The starting design was a 66-residue minibinder against a glutathione transferase from Bdelloidea.

Target sequence: MSSKGELILGYWDIRGFVEPSRLLLHYTKTPFQNKLYRIGDAPDYSREEWLKEKSTLGLDFPNLPYLIDGDLKLSQSKAILCHLGRKCNLMGKTEHETSMIEQLIDQADDLRRDLNNVCYRAINFEAVKKTFCETTLPTHLKMYDDFLTKHGKKWLLGDQLTAADFQLFEYIDCCWLLSNDTWEEYPRVLKYMKEFREVPELKKYLDGEHEKRPINGKTAKFGGAAVKHEEKKKEEKKPDTNETEAAPIEEKK

Starting design: MRRRRLSDAEVRALAAELRRYYDENKGADPSLTMDDVMAYVAGFYYPDDEDAIYDLYRRLYRVLSR

All structures and binding effects here were model predictions, and experiments might show otherwise.

The binder sat mainly on its third helix. There, E50 and I53 lay against target Y120, D51 and D55 formed salt bridges with target R47, and Y54, Y57 and Y61 covered the area around target P43 and Y45. In the preceding loop, binder D48 and D49 hydrogen-bonded to target N116 and N63, respectively. From the second helix, binder D36 paired with target K221, and binder Y40 rested on target R121, A122 and I123.

## Mutant 1

D48Q/Y54L was expected to make binding far weaker, and the mutant could not be placed reliably. Binder D48 had formed a salt bridge with target R121, while binder Y54 had nestled among target I39, Y45, R47 and T219. Losing either the charge or the ring may have been responsible. The start remained the working design.

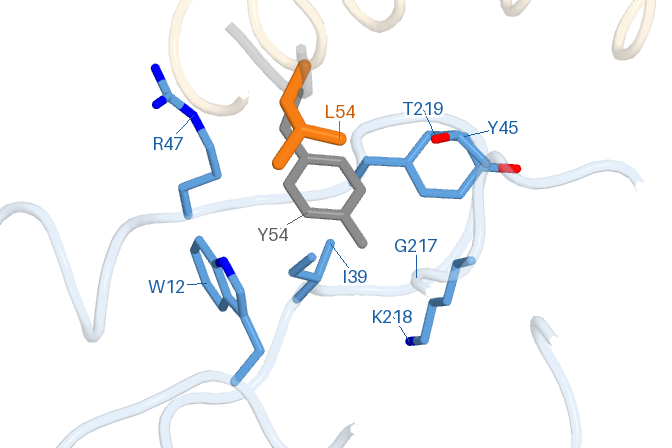
Binder Y54L near target I39, Y45, R47 and T219, with the old side chain gray, the new one orange and target residues blue. Here and below, any dashes link polar atoms that lie close in one sampled model; the text goes by what most predictions agree on, which may be fewer bonds.

## Mutant 2

With E17R/E50L, the modelled association improved, and both replacements were kept. Binder position 17 made no steady contact in either form. Binder L50 still packed against target W12 and Y120, though without the glutamate's contact with target I14 or hydrogen bond to Y120, and binder I53 loosened. Leucine may suit these aromatic neighbours better than a charge that is costly to bury, but it was not tested alone.

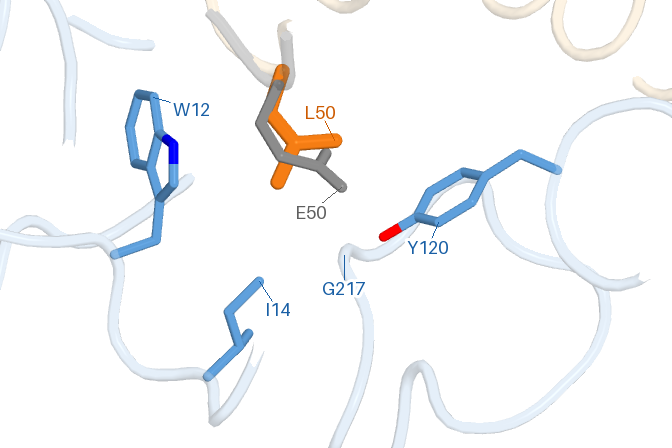
Binder E50L beside target W12, I14 and Y120.

## Mutant 3

The binder carrying R2S/A39P fell far below the working design in predicted binding and was dropped. Binder R2 had lain against target N63, and binder A39 had grazed target Y120 and T219; the mutant had no dependable pose. Proline may have disrupted the second helix, although the lost arginine could also have mattered.

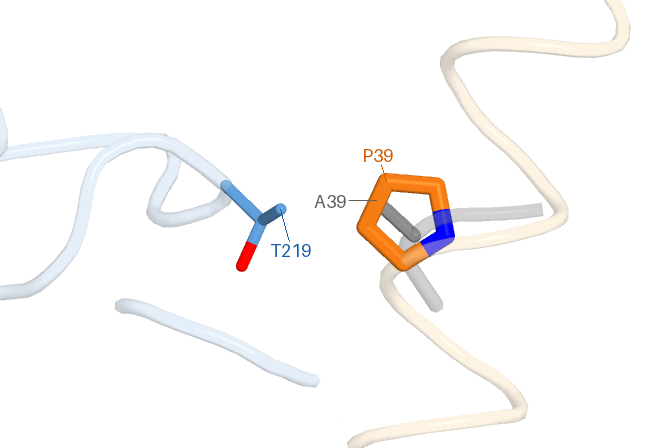
Binder A39P near target T219.

## Mutant 4

V41A/I53L made the design bind better in the predictions, and both were carried forward. Binder L53 settled against target Y120, where isoleucine had only brushed target T219, and binder A41 just reached target I249. Nearby, binder P47 gained a backbone hydrogen bond to target N116, and binder D48 traded its salt bridge with target R121 for packing on target R113. A better fit around Y120 was a plausible cause.

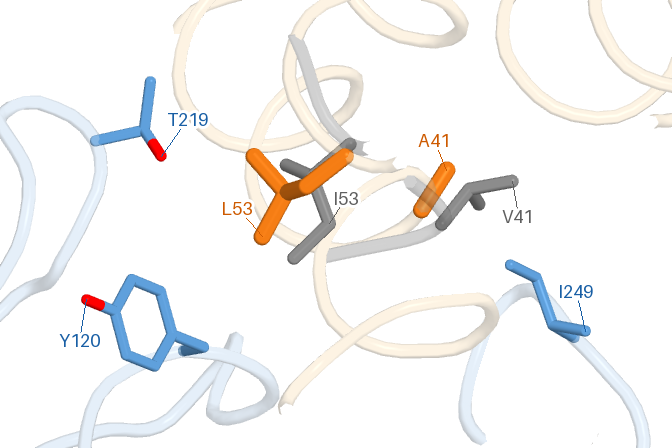
Binder V41A/I53L with target Y120, T219 and I249.

## Mutant 5

There was reason to expect far weaker binding from L14A/Y21W/D49Q, which was set aside. Binder L14 and Y21 had touched target I249 and P248, respectively, and binder D49 had hydrogen-bonded to target N63. With no trustworthy pose for the mutant, altered first-helix packing could not be told apart from an effect in the loop.

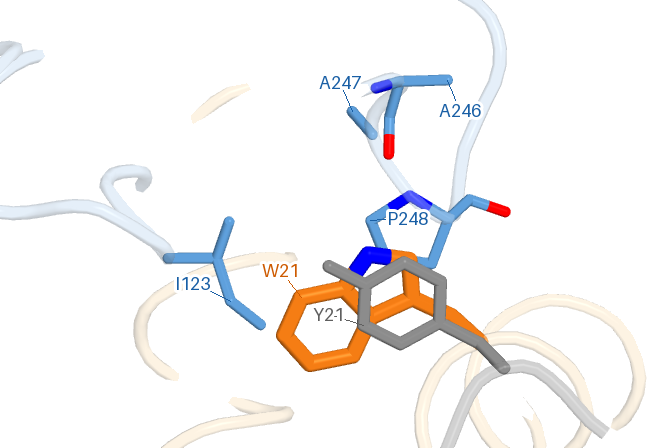
Binder Y21W, laid onto the earlier design's pose, near target I123, A247 and P248.

## Mutant 6

With P47E/L53I, the computed association deteriorated sharply, and neither was kept. The backbone hydrogen bond at binder position 47 moved from target N116 to R121, and binder D48 let go of target R113 and N116. Binder I53 lost the leucine's packing on target Y120. The glutamate may have shifted the loop unfavourably, though its effect was not isolated.

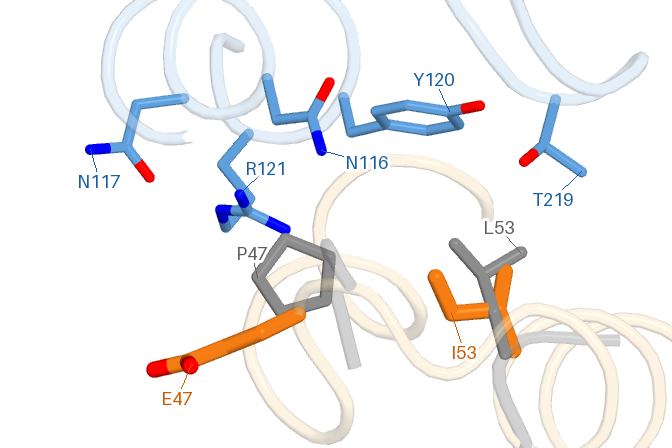
Binder P47E/L53I with target N116, Y120, R121 and T219.

## Mutant 7

The F44Y/P47F mutant roughly matched the working design in predicted binding and was not adopted. Binder F47 spread across target R113, N116, N117 and Y120, keeping the backbone hydrogen bond to N116. However, binder Y44 left target R121 and I249 for E251, and binder D48 lost its hydrogen bond to target N116. Gains and losses may have cancelled.

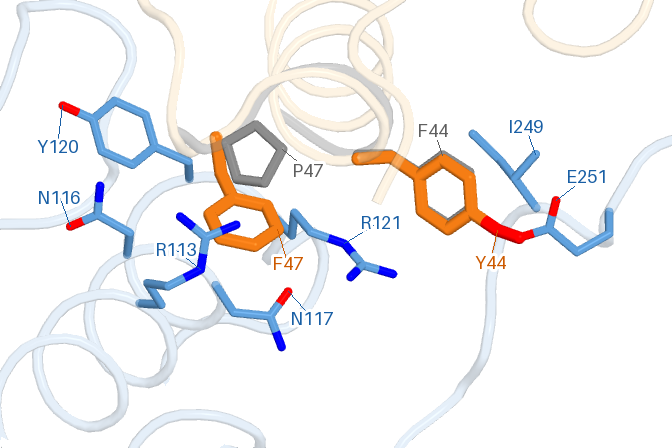
Binder F44Y/P47F with target R113, N116, Y120 and E251.

## Mutant 8

L53R/R58Y made modelled binding far worse, left no credible pose and was discarded. Binder L53 had packed against target Y120, whereas binder R58 had only skimmed target D44. Placing a charge at the leucine's nonpolar contact seemed the likelier problem.

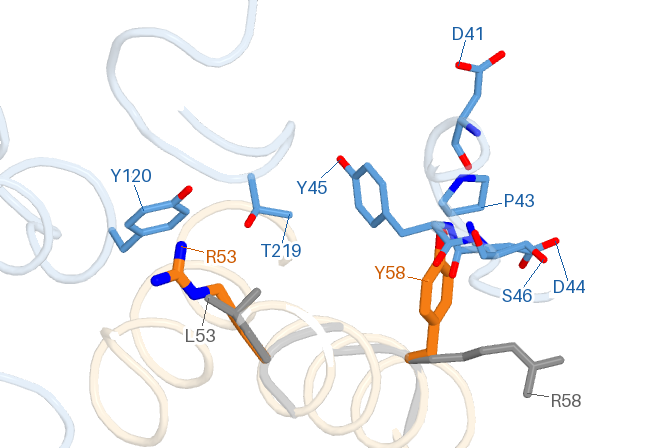
Binder L53R/R58Y, laid onto the earlier design's pose, near target D44, Y45 and Y120.

## Mutant 9

K26R/P47F/D49N was expected to make binding neither much stronger nor much weaker, so the working design stood. Binder position 26 stayed clear of the target, and binder F47 again covered target R113, N116, N117 and Y120. Binder N49 preserved the hydrogen bond to target N63, suggesting that this contact did not require a charge.

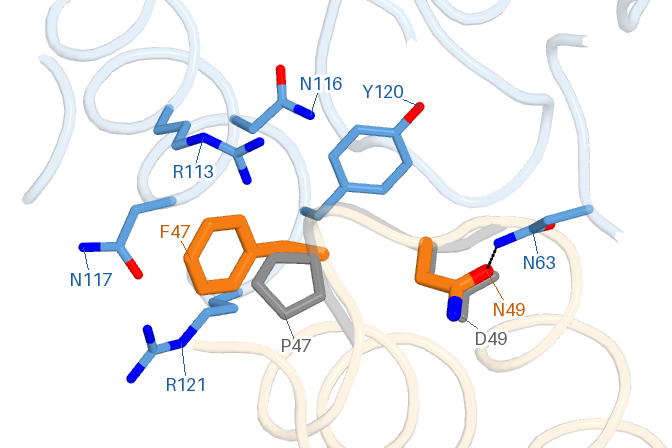
Binder P47F/D49N with target N63, N116, N117 and Y120.

## Mutant 10

With R2F/F44H, the predicted association seemed to hold, and neither was retained. Binder R2 by then had no steady contact, whereas F2 reached target F61, N63 and Q76. Binder H44 kept target I249 but lost target R121, and binder R58 gained a salt bridge to target D44. The added contacts brought no evident net benefit.

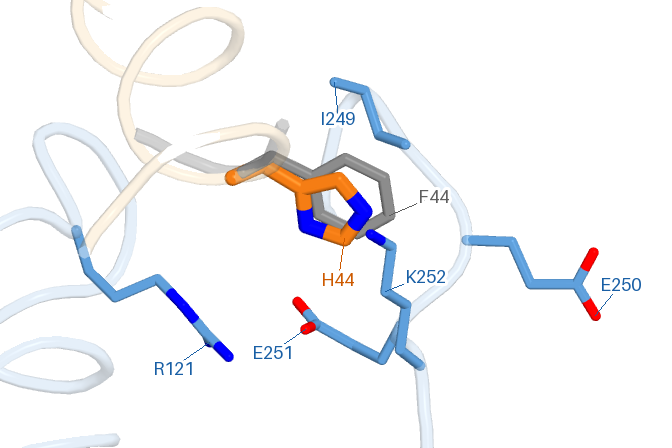
Binder F44H near target R121 and I249.

## Mutant 11

The binder carrying V37L/P47M/L53I was about level with the working design in computed binding and did not displace it. Binder M47 packed along target N116, N117, Y120 and R121 but lacked the proline's backbone hydrogen bond. Binder I53 held on to target Y120 this time and also met target T219, while binder L37 made only glancing contacts. Isoleucine at 53 therefore appeared tolerable in some surroundings.

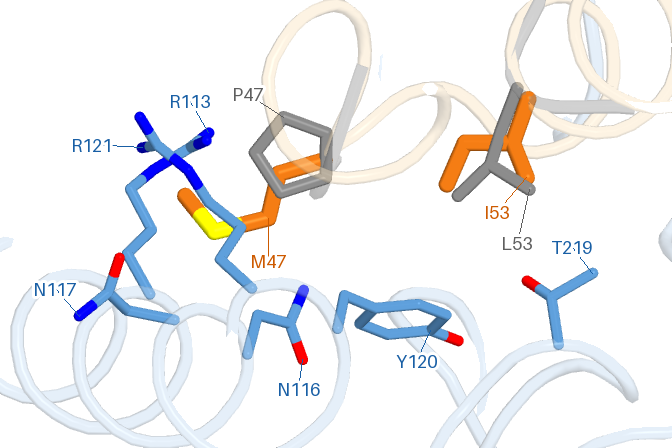
Binder P47M/L53I with target N116, Y120, R121 and T219.

## Mutant 12

D49N/Y61H made little difference to predicted binding and was not taken forward. Binder N49 again maintained the hydrogen bond to target N63. Binder H61 only brushed target P43, where tyrosine had packed, which suggested some tolerance at this end of the helix.

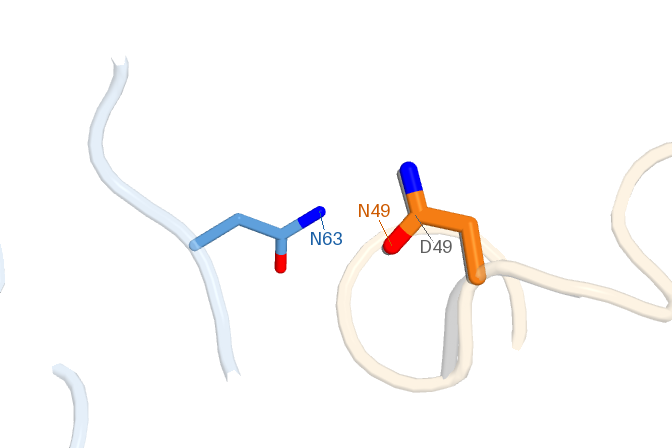
Binder D49N beside target N63.

## Mutant 13

There was reason to expect much weaker binding from F44Q/D49N/Y57T, and it was dropped. Binder Q44 lost target I249 but hydrogen-bonded to target R121, binder N49 kept target N63, and binder T57 still touched target Y45. These contacts did not explain so large a fall. Since D49N had been tolerated, suspicion fell on the loss of one or both aromatic rings.

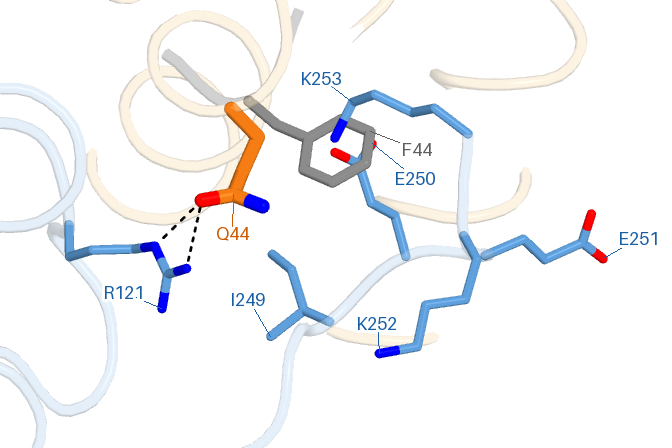
Binder F44Q near target R121 and I249.

## Mutant 14

With R2G/D36Y/D49E, the modelled association deteriorated greatly, and none was kept. No reliable pose emerged. Tyrosine could not reproduce the salt bridge from binder D36 to target K221, and the longer binder E49 may have fitted target N63 poorly. Binder R2 had no steady contact to lose, but the blame could not be apportioned.

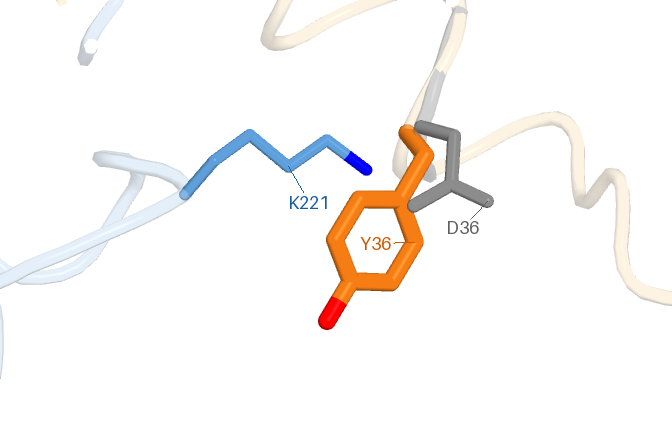
Binder D36Y, laid onto the earlier design's pose, beside target K221.

## Mutant 15

The F44Y/P47M/R58G mutant outperformed the working design in predicted binding and took its place. Binder M47 extended the proline's contact with target R121 across N116, N117 and Y120, while keeping the backbone hydrogen bond to N116. Binder Y44 only grazed target R121, and binder G58 gave up a faint contact with target D44. Added packing with the loop's other contacts intact may explain the gain, though methionine was never tested alone.

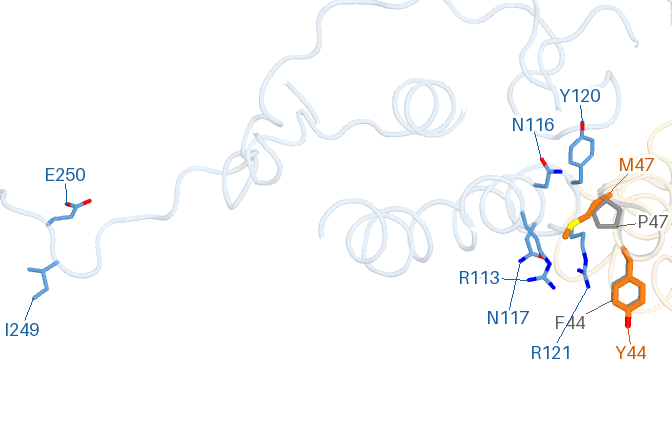
Binder F44Y/P47M with target N116, N117, Y120 and R121.

## Mutant 16

Y40E/Y54F made computed binding worse and was not adopted. Binder E40 gained a salt bridge with target R121 and hydrogen bonds to the backbone of target A122 and I123. However, binder D36 lost target K221, and binder M47 lost target R121. Binder F54 kept the tyrosine's packing but, lacking the hydroxyl, lost the hydrogen bond to the target K218 backbone. The new polar contacts apparently did not repay these losses.

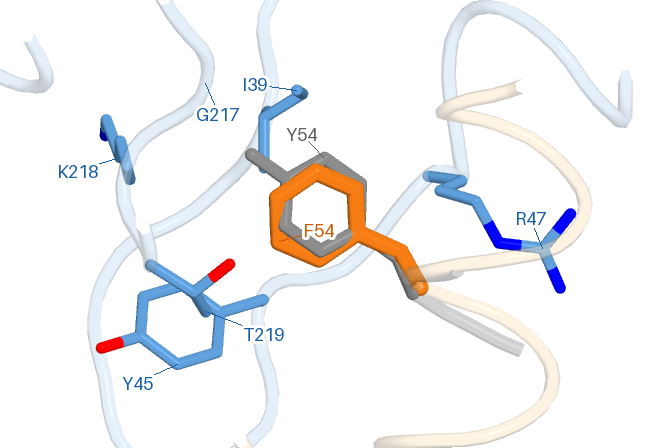
Binder Y54F among target I39, Y45, R47, K218 and T219.

## The resulting design

The best design was mutant 15, which carried E17R/V41A/F44Y/P47M/E50L/I53L/R58G relative to the start. It was predicted to bind far better than the starting design, with a confidently modelled interface.

Final sequence: MRRRRLSDAEVRALAARLRRYYDENKGADPSLTMDDVMAYAAGYYYMDDLDALYDLYGRLYRVLSR

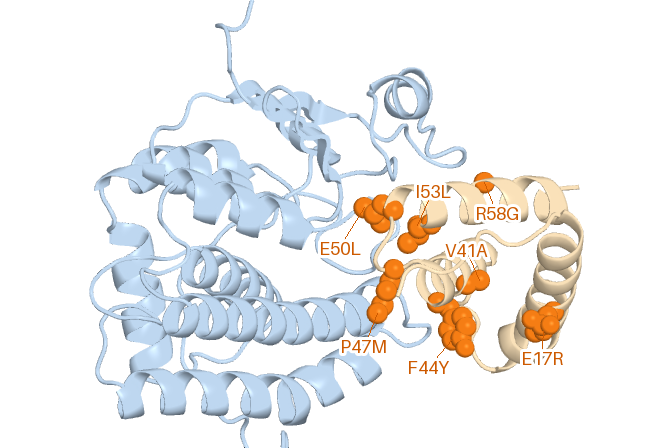
The whole final complex, with the target pale blue, the binder pale orange and side chains that differ from the start as orange spheres.

## What the target wanted

The predictions favored a nonpolar centre flanked by acids. Binder L50 and L53 lay against target Y120, with L50 also on target W12, and binder M47 followed the surface from target N116 to R121. Aromatic rings at binder 54 and 57 met target Y45 and T219, and another at binder 40 covered target R121 to I123. Around them, binder D36 paired with target K221, binder D51 and D55 with target R47, and binder D48 hydrogen-bonded to target N116. Binder position 49 accepted a short polar side chain, aspartate or asparagine, opposite target N63.

Because replacements always came in groups, the cautions remained inferences. On the binder, the predictions disfavored proline in the second helix, glutamate at 47, arginine at 53, longer side chains at 49, loss of the acids at 36 or 48, and loss of the rings at 40, 44, 54 or 57. They also favored keeping the Y54 hydroxyl, and extra contacts alone were no assurance of better predicted binding.